Designing an antibody against killer cell lectin-like receptor G1

The target is killer cell lectin-like receptor subfamily G member 1, from Archelosauria: MGYDGRCYYFSNGTRNWNESLEFCSSLDASLVIIKTKSDLEIINRYKEHFYYWIGLAKGAEGWRWVDGSPFTNDIITLENEAPNLNCGYLNTEKIVTIACESLRRWICIRDVNPTFGPSRAAS

The starting antibody Fv, with heavy (HC) and light (LC) chains each numbered sequentially, is: VH: QVQLQQSGPELVRPGVSVKISCKGSGYNFIYYPIHWVKQSHAESLEWIGVILPINLETNYNQKFKDKATMTVDISSSTAYLELARLTSEDSAIYYCARRTVIHPSMAYWGQGTLVTVSS VL: DIVMTQTPKFLLVSAGDKVTITCKASQSVSNSLTWYQQKPGQSPKLLIYYASNRHAGVPDRFTGSGYGTDFTFTISTVQAEDLAVYFCQQNYSDTRTFGGGTKVEIK

Every structure here, and every gain, loss or tie in binding, is computed rather than measured.

Design 1. We substitute HC Leu52 to Met and LC Tyr50 to Ser, and computed binding goes down sharply. In the baseline, our best design so far, these residues rest against target Leu27 and Asp67 respectively. Methionine is more flexible and serine much smaller, so either might weaken the fit, but the variant has no reliable placement to inspect.

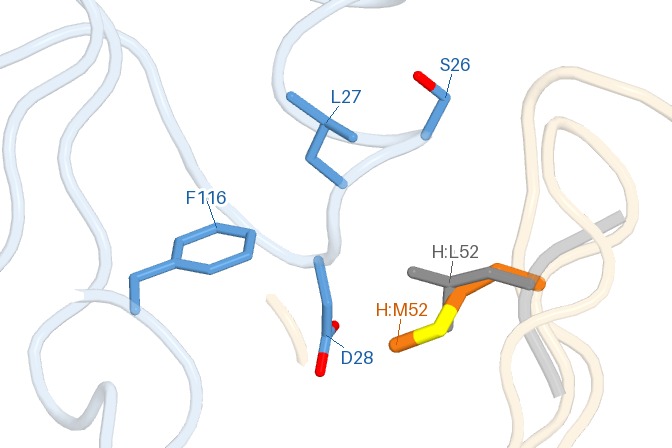
HC Leu52 to Met near target Leu27 and Asp28, with the old side chain gray, the new one orange and target residues blue. Dashes in these pictures mark polar contacts in a single prediction; the text counts only contacts that most of the models share.

Design 2. HC Ile30 to Asn, HC Tyr32 to Asp and LC Asn53 to Tyr together rank far lower. The HC residues originally graze the target helix carrying Glu22, Ser25 and Ser26, while LC Asn53 hydrogen-bonds to the target's Asp67 backbone. An aspartate near Glu22 could be repelled, though the model cannot place this variant with confidence.

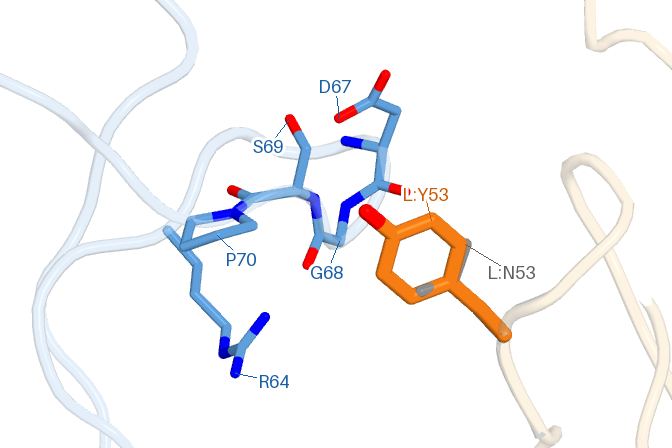
LC Asn53 to Tyr near target Asp67 and Gly68, with the variant overlaid on the earlier pose.

Design 3. Changing HC Pro33 to Val and HC Thr100 to Leu is predicted to impair binding severely. The proline sits against target Asp28, and the threonine brushes target Ser25. Losing proline's rigidity or adding leucine's bulk might disturb the loops, but again no dependable pose emerges.

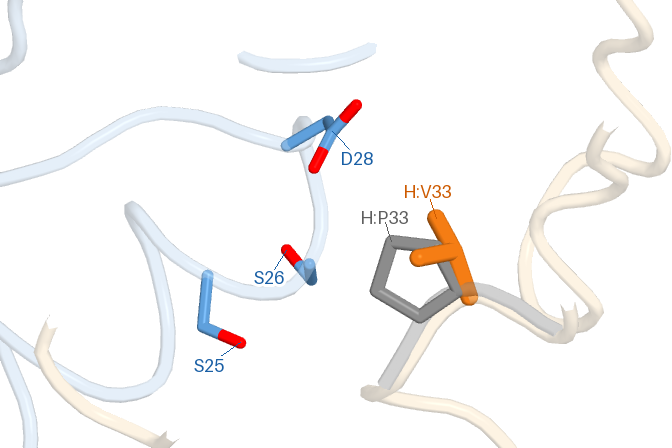
HC Pro33 to Val near target Ser25 and Asp28, with the variant overlaid on the earlier pose.

Design 4. With HC Thr58 to Asn, Asn59 to Tyr and Pro104 to Arg, computed binding goes up substantially. Position 58 still has no stable contact, but Tyr59 now reaches target Arg110 with a hydrogen bond. Where proline only grazed target Asp28, Arg104 in CDR-H3 forms a salt bridge and a hydrogen bond to its backbone, joining HC Arg99 and LC Arg96 around that acid. These gains plausibly outweigh the lost bridge from HC Glu57 to target Arg120. This becomes the baseline.

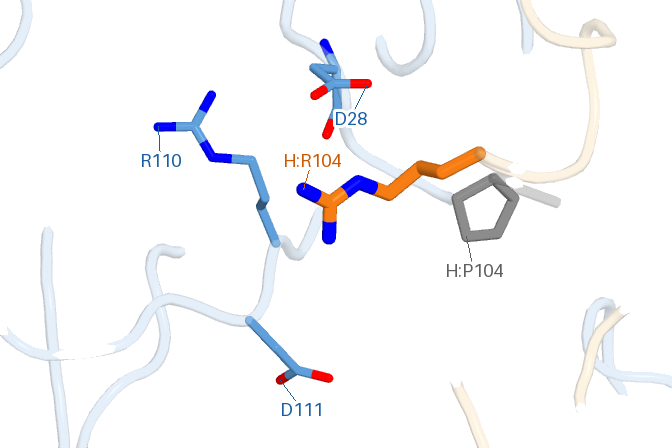
HC Pro104 to Arg beside target Asp28, Arg110 and Asp111.

Design 5. Next come HC Asn55 to Tyr, LC Asn31 to Lys and LC Ser93 to Val, which rank lower. Tyr55 leans more fully on target Leu27, and Val93 keeps serine's contact with target Asn113. Lys31 trades a hydrogen bond to target Asp67 for a salt bridge, but also approaches target Lys35, whose like charge may offset the benefit.

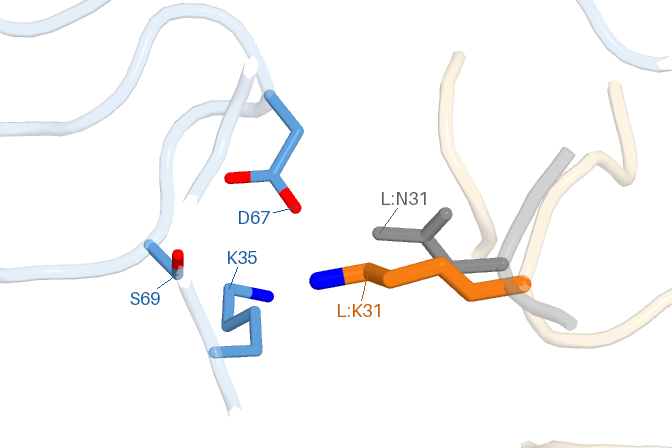
LC Asn31 to Lys near target Lys35 and Asp67.

Design 6. We change HC Ile54 to Leu and HC Arg99 to Tyr, and computed binding drops steeply. Ile54 lies against target Ser26, while Arg99 bridges to target Asp28 and hydrogen-bonds to Ser25 and the Ala29 backbone. Neutral tyrosine cannot reproduce that network, making it the likelier cause, although no trustworthy pose is available to check.

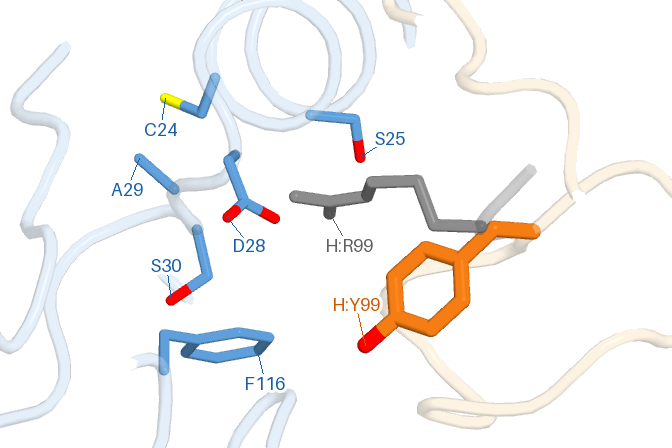
HC Arg99 to Tyr among target Ser25, Asp28 and Ala29.

Design 7. HC Asn55 to Lys with LC Ser93 to Pro leaves predicted binding about level. Lys55 settles against target Leu27, Pro93 extends contact from target Asn113 to Asp111 and Val112, and HC Tyr31 and Tyr32 gain contact with the helix. However, hydrogen bonds from HC Tyr59 to target Arg110 and LC Asn31 to target Asp67 disappear, perhaps cancelling the gains. The baseline stays.

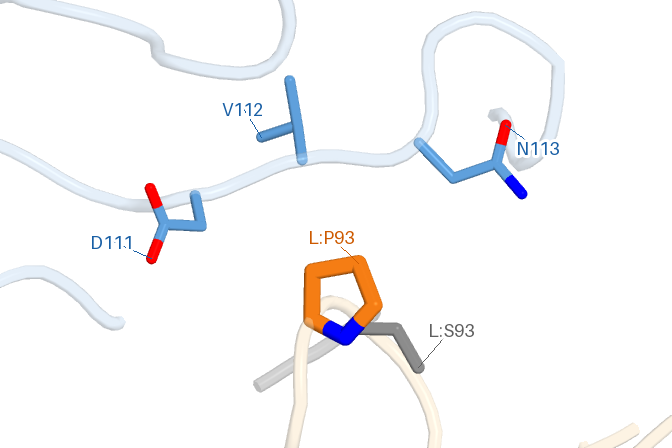
LC Ser93 to Pro alongside target Asp111, Val112 and Asn113.

Design 8. Three HC substitutions, Tyr31 to Trp, Ile54 to Leu and Asn55 to Lys, are predicted to impair binding. Trp31 keeps the backbone hydrogen bonds and covers more helix, including target Phe23, but loses tyrosine's hydrogen bond to target Arg15, a possible reason for the decline. Lys55 again meets target Leu27. Leu54 still touches target Ser26 in an intact complex, which strengthens our suspicion of Tyr99 in design 6.

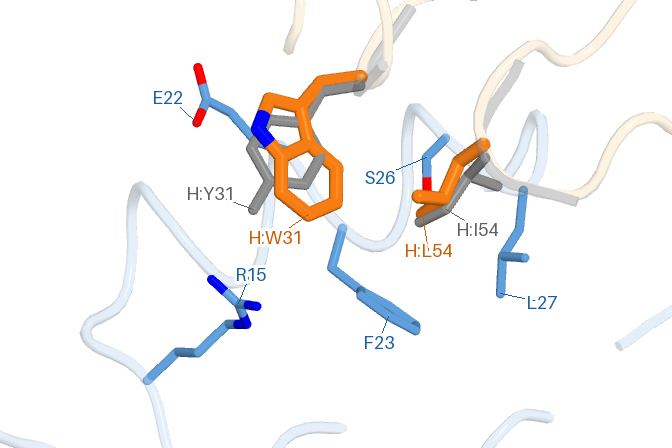
HC Tyr31 to Trp and Ile54 to Leu near target Arg15, Glu22, Phe23 and Ser26.

Design 9. After HC Arg104 to Tyr and LC Asn31 to Arg, the antibody ranks much lower. Tyr104 touches target Asp28 and Ala29 and hydrogen-bonds to the Ile109 backbone, but gives up both polar links to Asp28. Arg31 loses the bond to target Asp67 and finds no lasting partner. HC Arg99 also loses its hydrogen bond to target Ser25. Charge pairing at Asp28 seems important, though the two substitutions cannot be separated.

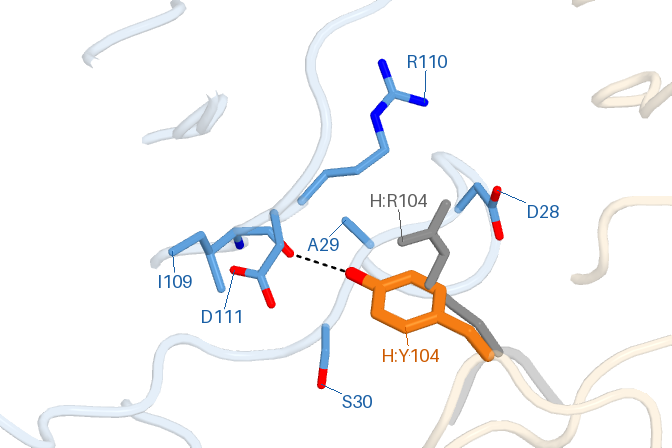
HC Arg104 to Tyr near target Asp28, Ala29 and Ile109.

Design 10. HC Ile54 to His and HC Val101 to Ala are predicted to improve binding. His54 adds target Phe23 to its Ser26 contact, while Ala101 keeps target Leu21 but releases Glu22. HC Tyr32 now lies against Glu22 and Ser25, so the smaller alanine may be making room for it. HC Glu57 also gains a salt bridge to target Arg110. We carry both substitutions forward.

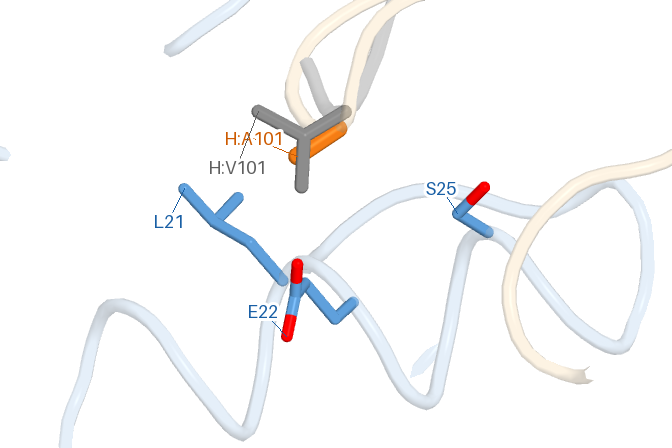
HC Val101 to Ala facing target Leu21, Glu22 and Ser25.

Design 11. We revert HC Tyr59 to Asn and HC Ala101 to Val, and add LC Thr95 to Pro: computed binding goes down. Asn59 loses the bond to target Arg110, and Pro95 loses contact with target Phe116. Val101 regains target Glu22 as HC Tyr32 loses it, which fits the idea of crowding, and HC Tyr31 lets go of target Arg15. Any of these losses could contribute.

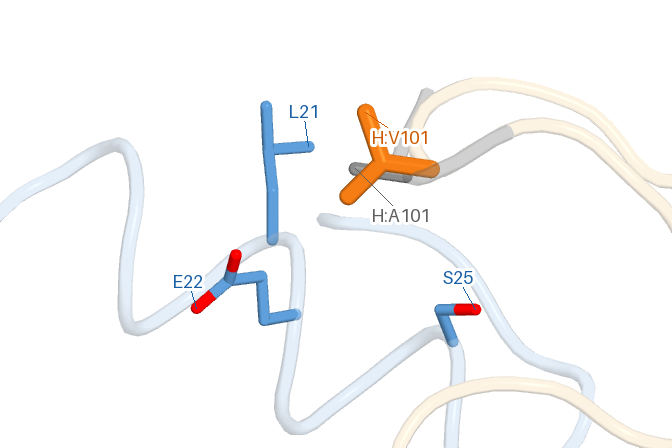
HC Ala101 to Val facing target Leu21, Glu22 and Ser25.

Design 12. Returning HC His54 to Ile while changing LC Ser93 to Gly ranks higher. Ile54 gives up target Phe23 but keeps Ser26, and HC Ile102 takes over target Leu21 from Ala101. Gly93 loses serine's hydrogen bond to target Asn113, yet neighboring LC Asp94 gains one there through its backbone and escapes a close approach to the like-charged target Asp28. Glycine's flexibility may let CDR-L3 settle more comfortably. This is our new baseline.

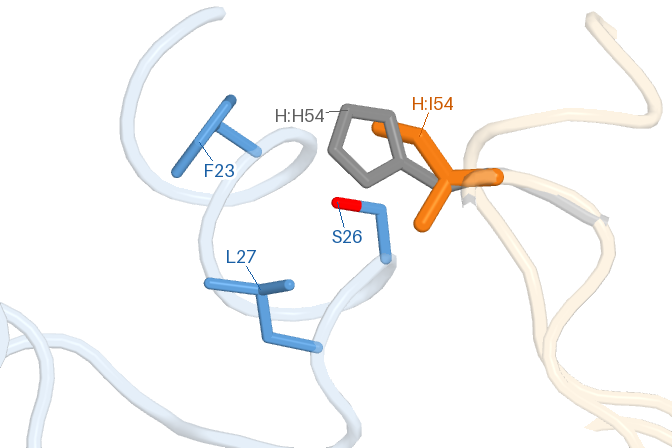
HC His54 to Ile near target Phe23, Ser26 and Leu27.

Design 13. With HC Leu52 to Ile and LC Gly93 to Ser, computed binding falls. Isoleucine, branched nearer the backbone, keeps target Asp28 but loses Leu27. With serine restored, LC Asp94 loses its backbone bond to target Asn113 and again approaches Asp28. That supports our reading of the glycine without isolating its effect.

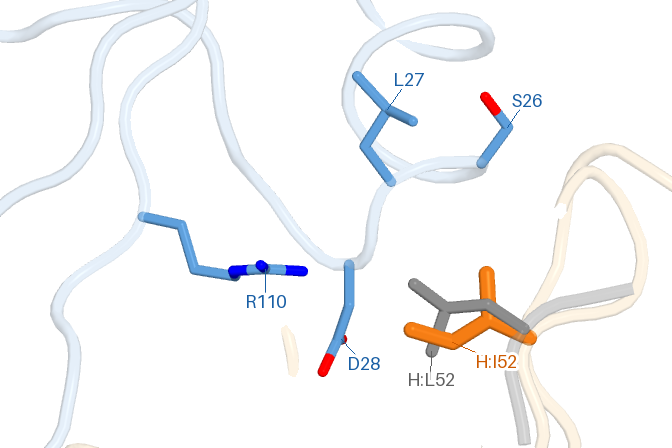
HC Leu52 to Ile near target Leu27 and Asp28.

Design 14. The combination of HC Leu52 to Arg, HC Asn58 to Ile and LC Ser32 to Asn ranks lower. Arg52 bridges to target Asp28 but leaves Leu27 and approaches the positive Arg110. Meanwhile HC Arg104 loses its bonds to Asp28, and HC Tyr59 its bond to Arg110, suggesting that another arginine only competes. Ile58 forfeits the contacts Asn58 has by now formed with target Ser119 and Ala121. LC position 32 still just skims target Asp111.

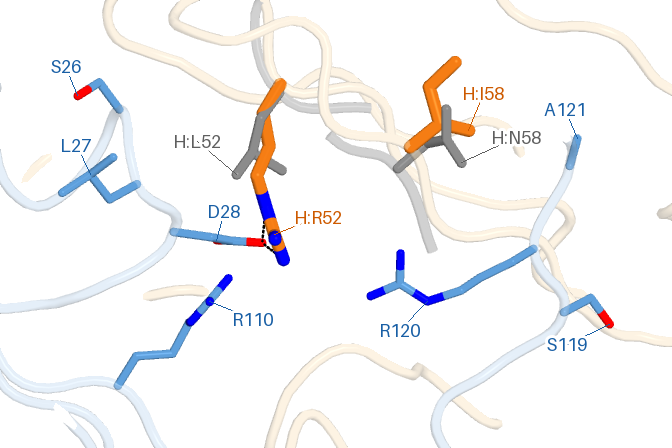
HC Leu52 to Arg and Asn58 to Ile near target Asp28, Arg110, Ser119 and Ala121.

Design 15. LC Ser32 to Ala and LC Tyr92 to Lys make no appreciable difference to computed binding. Ala32 drops a marginal contact with target Asp111, while Lys92 keeps tyrosine's contact with that residue and adds a salt bridge. HC Glu57 also pairs with target Arg110. The cost of taking these charges out of water may absorb the gain, and the baseline stands.

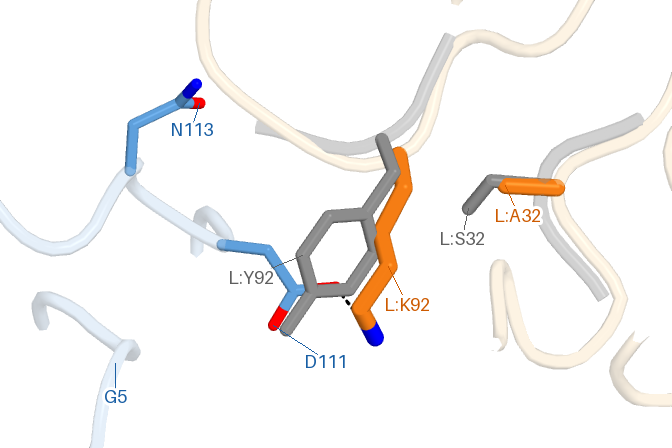
LC Tyr92 to Lys and Ser32 to Ala near target Asp111 and Asn113.

The best overall is design 12, which ranks far above the start and has a confidently predicted interface. It retains HC Thr58 to Asn, Asn59 to Tyr, Val101 to Ala and Pro104 to Arg, plus LC Ser93 to Gly. Its sequence is: VH: QVQLQQSGPELVRPGVSVKISCKGSGYNFIYYPIHWVKQSHAESLEWIGVILPINLENYYNQKFKDKATMTVDISSSTAYLELARLTSEDSAIYYCARRTAIHRSMAYWGQGTLVTVSS VL: DIVMTQTPKFLLVSAGDKVTITCKASQSVSNSLTWYQQKPGQSPKLLIYYASNRHAGVPDRFTGSGYGTDFTFTISTVQAEDLAVYFCQQNYGDTRTFGGGTKVEIK

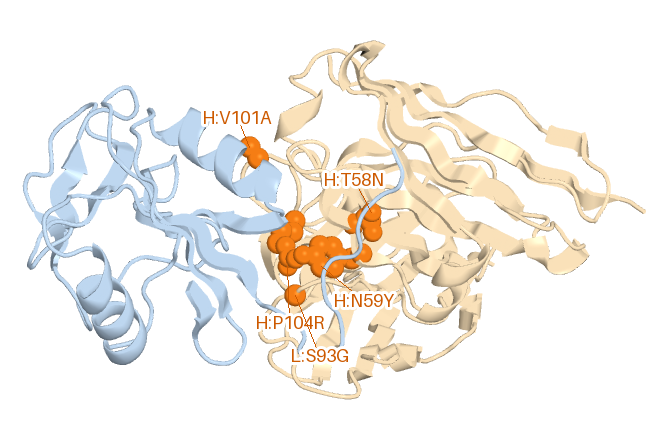
The final complex, with the target pale blue, the binder pale orange and side chains that differ from the start as orange spheres.

So what does this target want? Since substitutions always come in groups, each preference is an inference. The predictions favor arginines at HC 99, HC 104 and LC 96 around target Asp28, with leucine at HC 52 covering Leu27. Along the target helix, they favor hydrogen-bonding tyrosines at HC 31 and 32, proline at HC 33 and a small residue at HC 101. Target Arg110 is met by HC Tyr59 and LC Asp94, with glycine at LC 93 apparently helping the loop engage Asn113. Neutral polar groups suit the edges: LC Asn31, Tyr50 and Asn53 at target Asp67, and HC Asn58 at Ser119.

The predictions argue against replacing the arginines at target Asp28 with aromatic rings, crowding the helix, or adding positive charge at LC 31 or HC 52, where the target has Lys35 and Arg110 nearby. An extra contact or salt bridge offers little predicted benefit when it costs an existing bond.